The target is DNA polymerase III subunit psi from the [Pasteurella] aerogenes-[Pasteurella] mairii-[Actinobacillus] rossii complex.

Target sequence: MPVATHIRLIIIAEQEITPQPLLSDILHSLNLQISDCLRIDFDFVPHLNLQHHVDYWLLSDNQEKIDRTLSQCPQVQHQWQSPAWQTLRQSPQAKRQLWQQMQKSH

Starting binder sequence: NIIDIILKEFIDFLEIIIEILEELKKKLEEEAEEGGDEELEKIISILERIISMLKRIVGKYKFLRSINQ

This is the structural model for those sequences.
Amino acid sequence: MPVATHIRLIIIAEQEITPQPLLSDILHSLNLQISDCLRIDFDFVPHLNLQHHVDYWLLSDNQEKIDRTLSQCPQVQHQWQSPAWQTLRQSPQAKRQLWQQMQKSH
Amino acid sequence: NIIDIILKEFIDFLEIIIEILEELKKKLEEEAEEGGDEELEKIISILERIISMLKRIVGKYKFLRSINQ
């Protein structure tokens, strides 16, 4: 599956993340809009076909799944990791840790 | 919390500045289309970079505010 050249971030999650204020705030902190992002599940990663470097954001409560999937990600520029979306929404500590990752890289 | 209030006021201020700069950019783009002025396009490019930087700053502070919500 070819990835469009305007895509700058691939968001990998177990469940679809619908547009909502927290997602928009996180993306805006990276100078991104939702239209700059490709949202996929973990099983789709082997099917990615990229002609350009992209950032990745992997969301799961299972760290081994994150590690395994990240090793399959092509043309990684920056990568950020967090718990699954529902866990992230409810955890100030997880949000703070994600924020810190994004400030160091971007 | 006084820190959160200050942060909200700062974000609101920056959003007003961005709105003013985007309106200015729009007016300059309209003039550049009419005249093809190379200096004017250079100014528009600088303005676009400033607007982009301000939007990134606003996004970072909004994310920061959301940590405890």
């Amino acid at each position: 599956m070819p990835v469009a050249t305007h895509i700058r971030l691939i968001i990998i999650a177990e469940q679809e993340i619908t547009p909502q204020p927290l997602l928009s705030d996180i993306l805006h902190s990276l100078n991104l809009q939702i239209s700059d992002c490709l949202r996929i599940d973990f099983d789709f990663v082997p099917h990615l076909n990229l002609q350009h470097h992209v950032d990745y954001w992997l969301l799961s409560d299972n760290q081994e799944k994150i590690d395994r999937t990240l090793s399959q990600c092509p043309q990684v520029q920056h990568q950020w990791q967090s718990p699954a979306w529902q866990t992230l929404r409810q955890s100030p500590q997880a949000k703070r840790q994600l924020w810190q990752q994004m400030q160091k890289s971007h | 919390n006084i820190i959160d209030i200050i942060l909200k006021e700062f974000i609101d201020f920056l959003e007003i500045i961005i709105e003013i700069l985007e309106e200015l950019k729009k007016k300059l783009e309209e003039e550049a289309e009419e005249g093809g002025d190379e200096e004017l396009e250079k100014i528009i490019s600088i303005l676009e970079r400033i607007i982009s930087m301000l939007k990134r700053i606003v996004g970072k502070y909004k994310f920061l505010r959301s940590i405890n919500q």

Every structure and outcome here is a computed prediction, and nothing rests on measured binding.

What happens when the binder takes Arg56→Gln, Lys60→Met, Phe63→Leu and Gln69→Met together? It ranks lower than the starting design, which remains the incumbent, the best design so far. In the original, Arg56 hydrogen-bonds to target His106, Lys60 to target Gln103 and Trp99, and Phe63 rests against target Ile26, Ser29, Leu98 and Trp99. Gln69 only grazes the target. The variant cannot be placed reliably, so its contacts are unknown and no single replacement can be blamed.

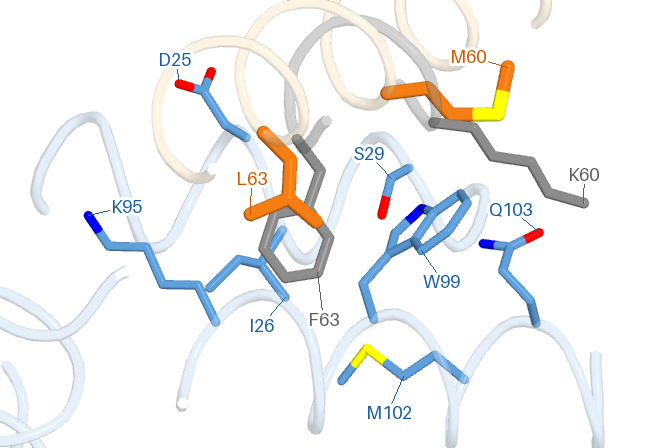
Phe63→Leu and Lys60→Met near target Ile26, Ser29, Trp99 and Gln103, with old side chains gray, new ones orange and target residues blue. Throughout, dashed lines are the polar contacts of just the one model drawn; the description keeps to bonds found in a majority of the models.

How does the binder fare with Ile5→Lys, Glu34→Lys, Arg56→Ser and Leu64→Val? It ranks higher and becomes the incumbent, carrying all four forward. The short Ser56 gives up arginine's bonds to target His106, hydrogen-bonds to the backbone of target His28, and still lies against target Asn31. Val64 packs against target Trp99 as leucine did, while positions 5 and 34, in the first helix, make no lasting contact. Serine may suit the close approach to the target's backbone, but this step does not isolate it.

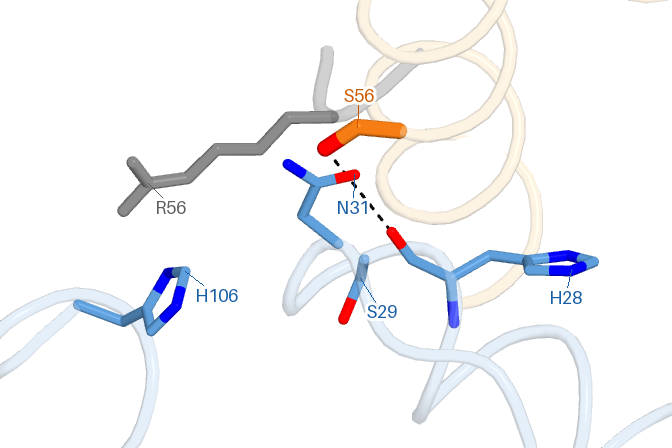
Arg56→Ser with target His28, Ser29, Asn31 and His106.

What does Phe63→Leu do on its own? The result is a far poorer predicted binder, with no dependable pose, and the incumbent stays. Phe63, in the second helix, sits against target Ile26, Leu98 and Trp99. Leucine is also hydrophobic, but it is smaller and branched, which suggests that this patch needs the shape of the flat ring as well as its nonpolar character.

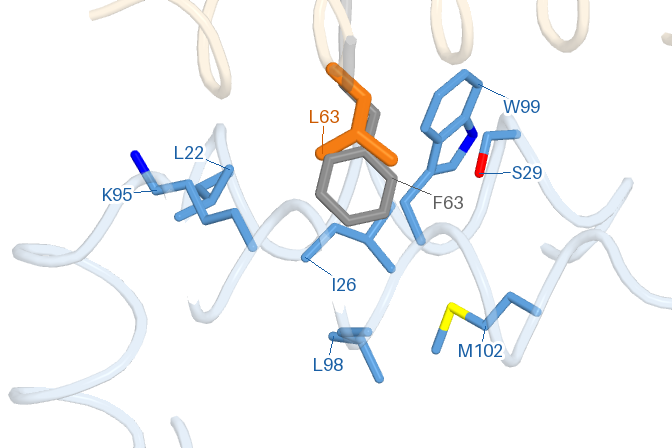
Phe63→Leu with target Ile26, Leu98, Trp99 and Met102.

What comes of Ser52→Gln, Ser56→Thr, Lys60→Leu and Ile67→Val? The design ranks far lower and is set aside. In the incumbent, the serines hydrogen-bond to target Asn31 and His28, Lys60 lies along target Ser29 and Trp99, and Ile67 meets target Lys95, Arg96 and Trp99. The variant's position is uncertain. Bulkier polar residues and shorter packing ones could each spoil the fit.

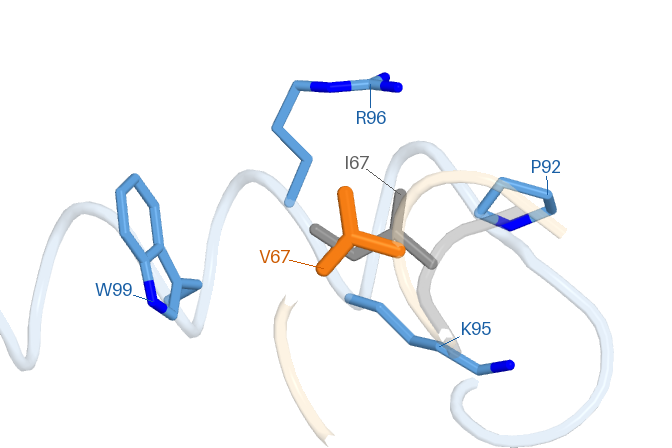
Ile67→Val with target Pro92, Lys95, Arg96 and Trp99.

How does Lys55→Ala compare? It ranks about level, so lysine is kept. Both side chains merely brush target His28, so the long, charged one seems to contribute little in this design.

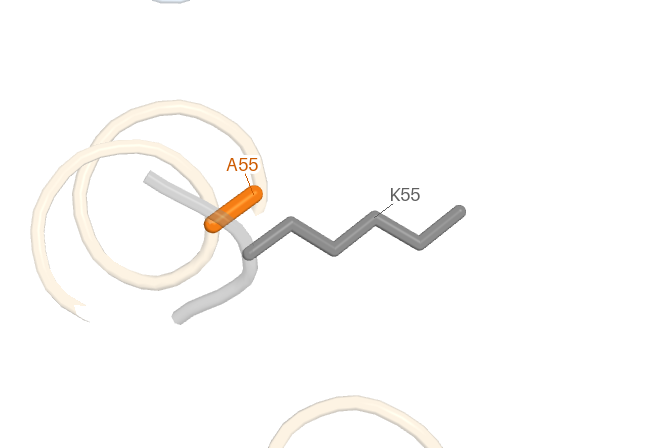
Lys55→Ala, with no target residue near enough to draw.

What is the effect of Leu7→Lys? This is a far better predicted binder and takes over as the incumbent. Neither residue at this first-helix position keeps contact with the target, and binder Ser56 even loses its bond to the backbone of target His28. The contacts do not explain the gain. Exchanging a hydrophobic side chain for a charged one may act indirectly, on the binder's fold or how it settles on the target.

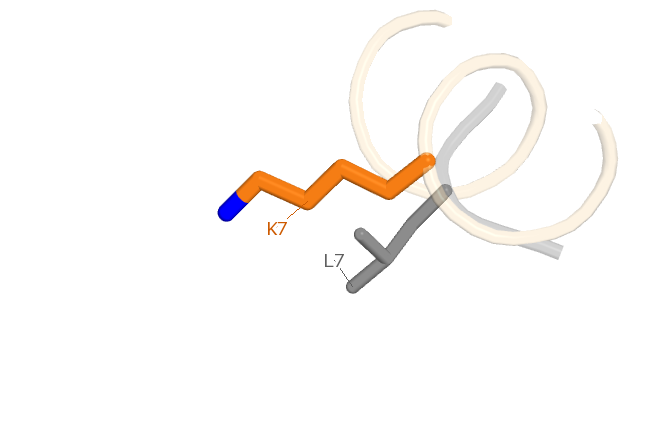
Leu7→Lys, with the old binder laid onto the new pose and no target residue close enough to draw.

Where do Ile16→Lys, Ile43→Leu, Ile51→Leu and Arg65→Lys leave the design? It ranks higher, and all four pass into the new incumbent. None has a persistent target contact before or after, so the interface offers no explanation. Leucine favors helices more than isoleucine does, which might help the second helix, but the credit belongs to the group.

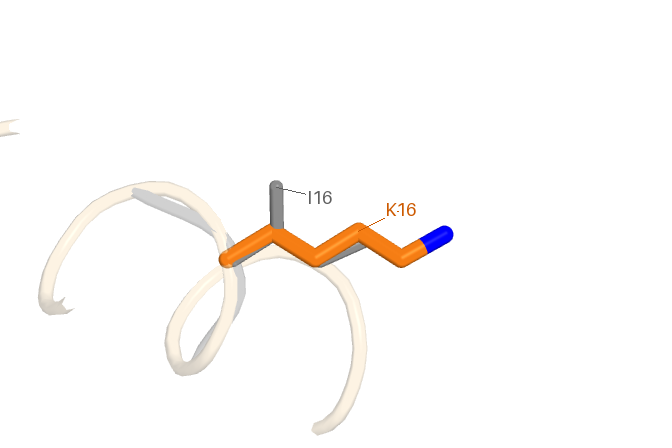
Ile16→Lys, with no target residue within drawing range.

What follows from Ser56→Asn, Gly59→Ala, Phe63→Met and Val64→Asp? The variant ranks far lower and is dropped. In the incumbent, Ser56 now bonds to the backbone of target Ser29, and Gly59 skims target Asp25, His28 and Ser29. No trustworthy pose emerges for the variant. Losing the Phe63 ring and putting a charge where Val64 meets target Trp99 are both plausible causes, as is crowding at position 59.

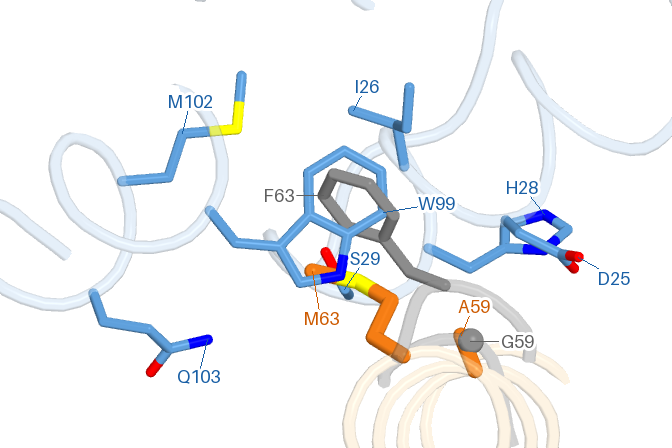
Phe63→Met and Gly59→Ala with target Asp25, Ile26, Ser29 and Trp99.

What about Asp4→Glu? The rank is essentially unchanged, and the incumbent stands. The replacement keeps the negative charge at a first-helix position that has no steady contact with the target either way.

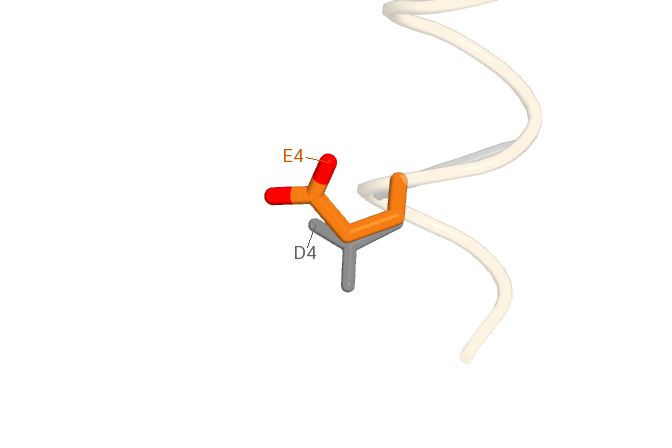
Asp4→Glu, with no target residue nearby to show.

How do Ser52→Asp, Lys55→Glu, Ser56→Ala and Ser66→Tyr perform together? They give a far poorer predicted binder and are not kept. There are new contacts: Glu55 bonds to target Gln33 while staying against His28, and Tyr66 packs against target Leu22, Asp25 and Lys95 and bonds to Asp25. However, the serines' hydrogen bonds are gone, from position 52 to target Asn31, from 56 to the backbone of target Ser29, and from the backbone of 66 to target Lys95. Those bonds may be worth more than the added contacts.

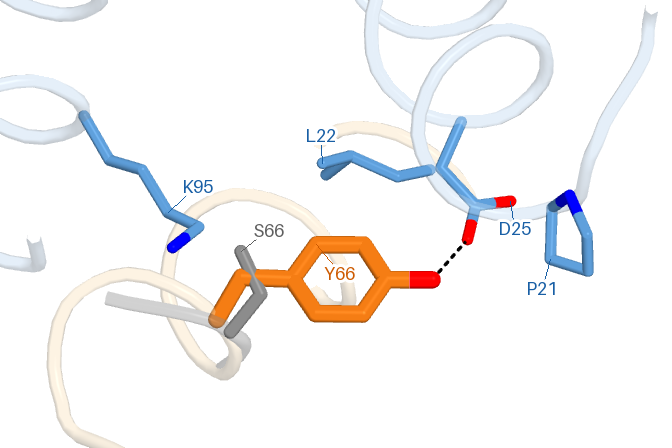
Ser66→Tyr with target Pro21, Leu22, Asp25 and Lys95.

What results from Gly59→Arg, Lys60→Asp, Lys62→Ala and Phe63→Tyr? This design ranks far lower, leaving the incumbent in place. Its pose is unreliable, so any reason is inferred from the old contacts. Arginine needs much more room than glycine, aspartate lacks the long chain that Lys60 lays against target Trp99, and alanine removes the positive charge beside target Asp25. Tyrosine also brings a hydroxyl to a hydrophobic patch.

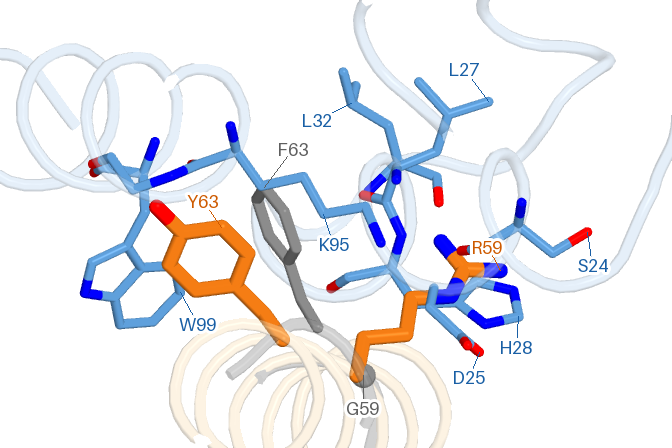
Phe63→Tyr and Gly59→Arg, laid onto the earlier design's pose, with target Asp25, His28, Lys95 and Trp99.

How does the binder respond to Lys60→His, Phe63→Tyr, Ile67→Glu and Asn68→Glu? It ranks far lower and is discarded. Lys60, Phe63 and Ile67 all pack against target Trp99, while Asn68 only grazes target Arg96. Glutamates might seem to suit the target's Lys95 and Arg96, yet no convincing complex is predicted. Making the residues around the tryptophan more polar probably costs more than charge pairing could repay.

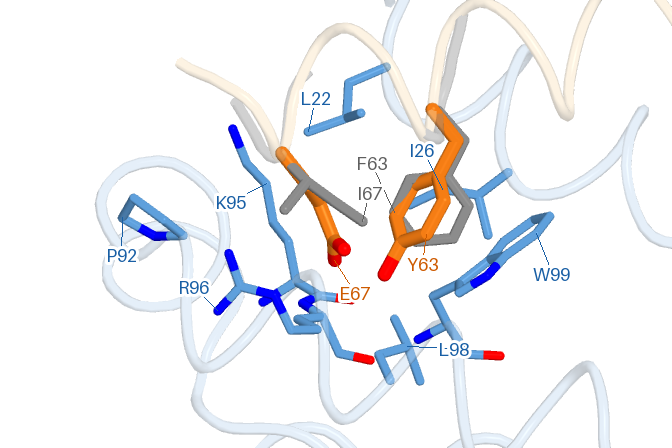
Phe63→Tyr and Ile67→Glu, laid onto the earlier design's pose, with target Ile26, Lys95, Arg96 and Trp99.

What does Glu33→Ala change? The design ranks much the same, and glutamate stays. Neither side chain engages the target from this spot in the first helix, so the charge appears dispensable.

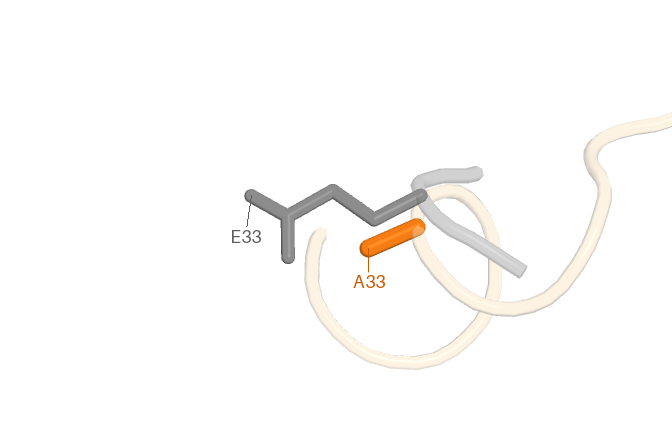
Glu33→Ala, with no target residue close enough to appear.

What happens with Ser52→Thr, Lys55→Glu, Phe63→Ser and Asn68→Arg? The outcome is a far poorer predicted binder, which is not retained and has no credible pose. Serine could hardly cover the hydrophobic patch under Phe63, making that a likely cause. The other replacements may add to it by altering the contacts with target Asn31 and His28 and bringing a like charge near target Arg96.

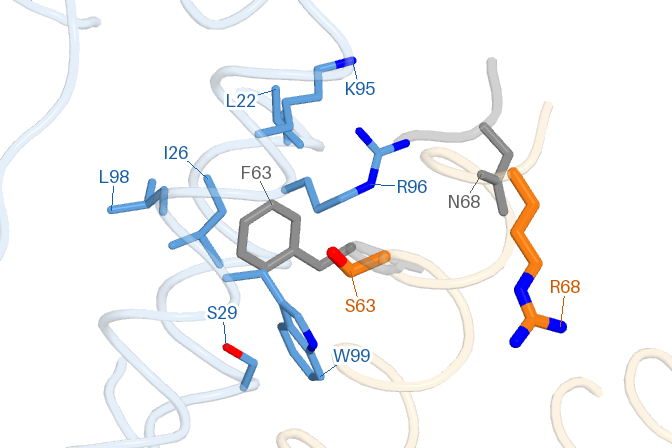
Phe63→Ser and Asn68→Arg, laid onto the earlier design's pose, with target Ile26, Arg96, Leu98 and Trp99.

How does Ser56→Tyr fare alone? It ranks lower, so serine remains. Tyrosine packs against target Ser29 and Asn31 but lacks serine's bond to the Ser29 backbone, and binder Ser52 loses its own backbone bond to target Asn31. The ring seems to gain packing at the expense of close hydrogen bonding.

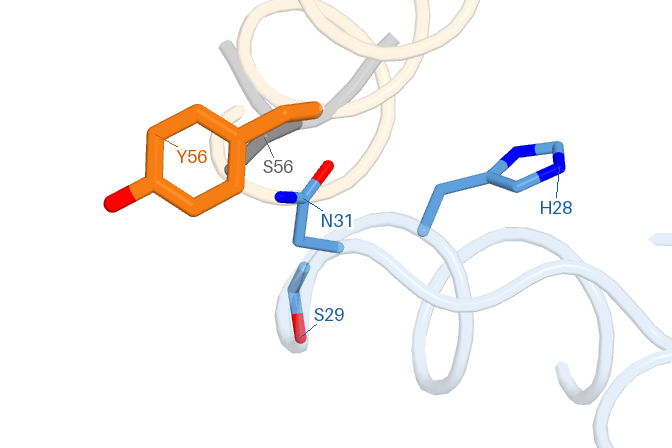
Ser56→Tyr with target His28, Ser29 and Asn31.

What do Ser52→His, Lys55→His, Ser66→Asp and Ile67→Ser bring? The design ranks far lower, and the incumbent holds. These replacements affect both ends of the interface, where positions 52 and 55 meet target Asn31 and His28, and positions 66 and 67 meet target Lys95. With no reliable placement the cause stays open, though serine would offer little of isoleucine's nonpolar surface to target Trp99.

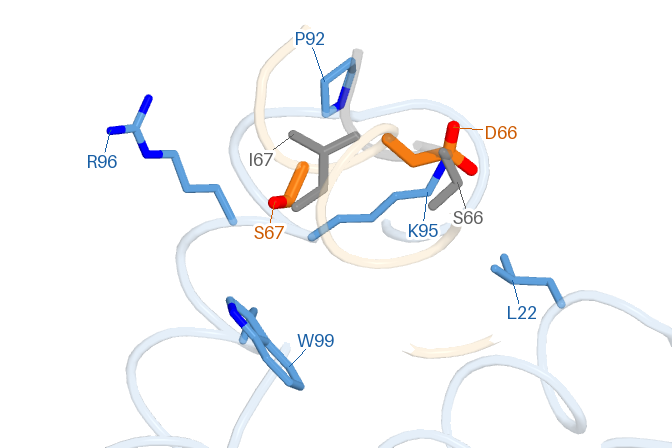
Ile67→Ser and Ser66→Asp with target Pro92, Lys95, Arg96 and Trp99.

What is predicted for Ser52→Ala, Lys55→Glu, Lys60→Tyr and Ser66→Leu? This combination ranks far lower and is left behind, without a well-defined pose. Alanine lacks the hydroxyl that Ser52 offers target Asn31, and a rigid tyrosine may not fit where the flexible Lys60 lies against target Ser29 and Trp99. Their effects cannot be separated from the changes beside target His28 and Lys95.

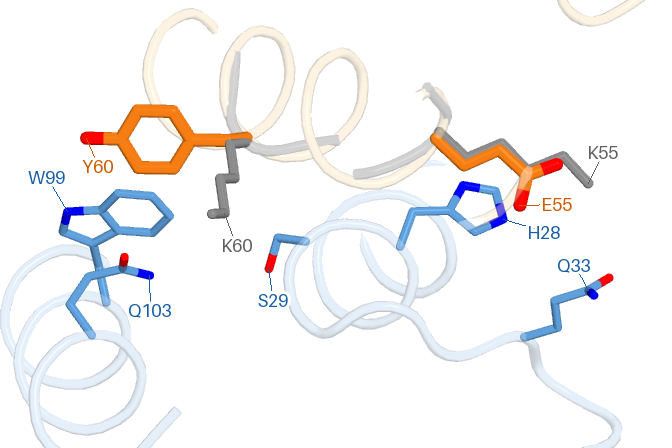
Lys60→Tyr and Lys55→Glu, laid onto the earlier design's pose, with target His28, Ser29, Gln33 and Trp99.

How do Glu31→Ala, Lys55→Tyr, Ser56→Asn and Phe63→Trp compare with the incumbent? They make a far poorer predicted binder and are not adopted. Trp63 keeps phenylalanine's partners and adds target Ser29 and Met102. Asn56 bonds to target Asn31 and the backbones of His28 and Ser29, Tyr55 stays against target His28, and binder position 31 still has no steady contact. Binder Ser52, however, loses its hydrogen bonds to target Asn31. The larger side chains may shift the helix, so a wider spread of contacts need not mean a better fit.

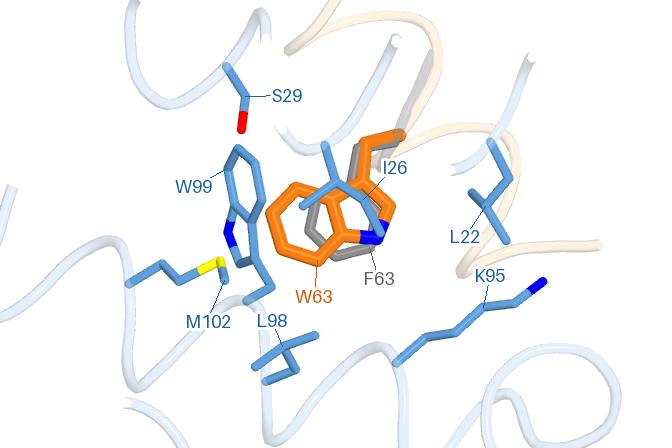
Phe63→Trp with target Ile26, Ser29, Leu98, Trp99 and Met102.

The best design overall comes from the seventh step. It ranks far higher than the start, has a confidently predicted interface, and carries Ile5→Lys, Leu7→Lys, Ile16→Lys, Glu34→Lys, Ile43→Leu, Ile51→Leu, Arg56→Ser, Leu64→Val and Arg65→Lys.

Its sequence is: NIIDKIKKEFIDFLEKIIEILEELKKKLEEEAEKGGDEELEKLISILERILSMLKSIVGKYKFVKSINQ

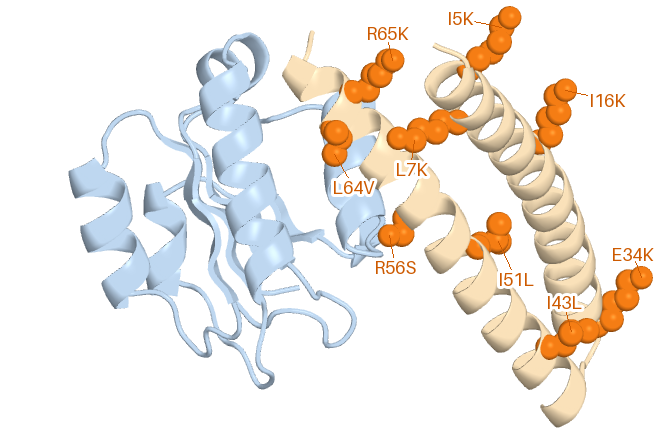
The whole final complex, with the target pale blue, the binder pale orange and side chains that differ from the start as orange spheres.

For this target, the predictions favor a helix that sets Phe63 against target Ile26, Leu98 and Trp99. Every design that replaces this residue ranks lower, although only leucine is tested alone. Around it, they favor nonpolar Val64 and Ile67 and the long chain of Lys60 against target Trp99, with Lys62 beside target Asp25 and the backbone of Ser66 bonding to target Lys95. At the other end they favor small hydrogen-bonding side chains, with Ser52 at target Asn31 and Ser56 at the backbone of target Ser29. Position 55, beside target His28, tolerates alanine in the design where it is tried.

Away from the interface, the predictions favor lysine over leucine at binder position 7. They disfavor tyrosine at 56 and, on the evidence of grouped replacements, acidic or small polar residues around target Trp99 and extra contacts that come at the cost of the serines' hydrogen bonds.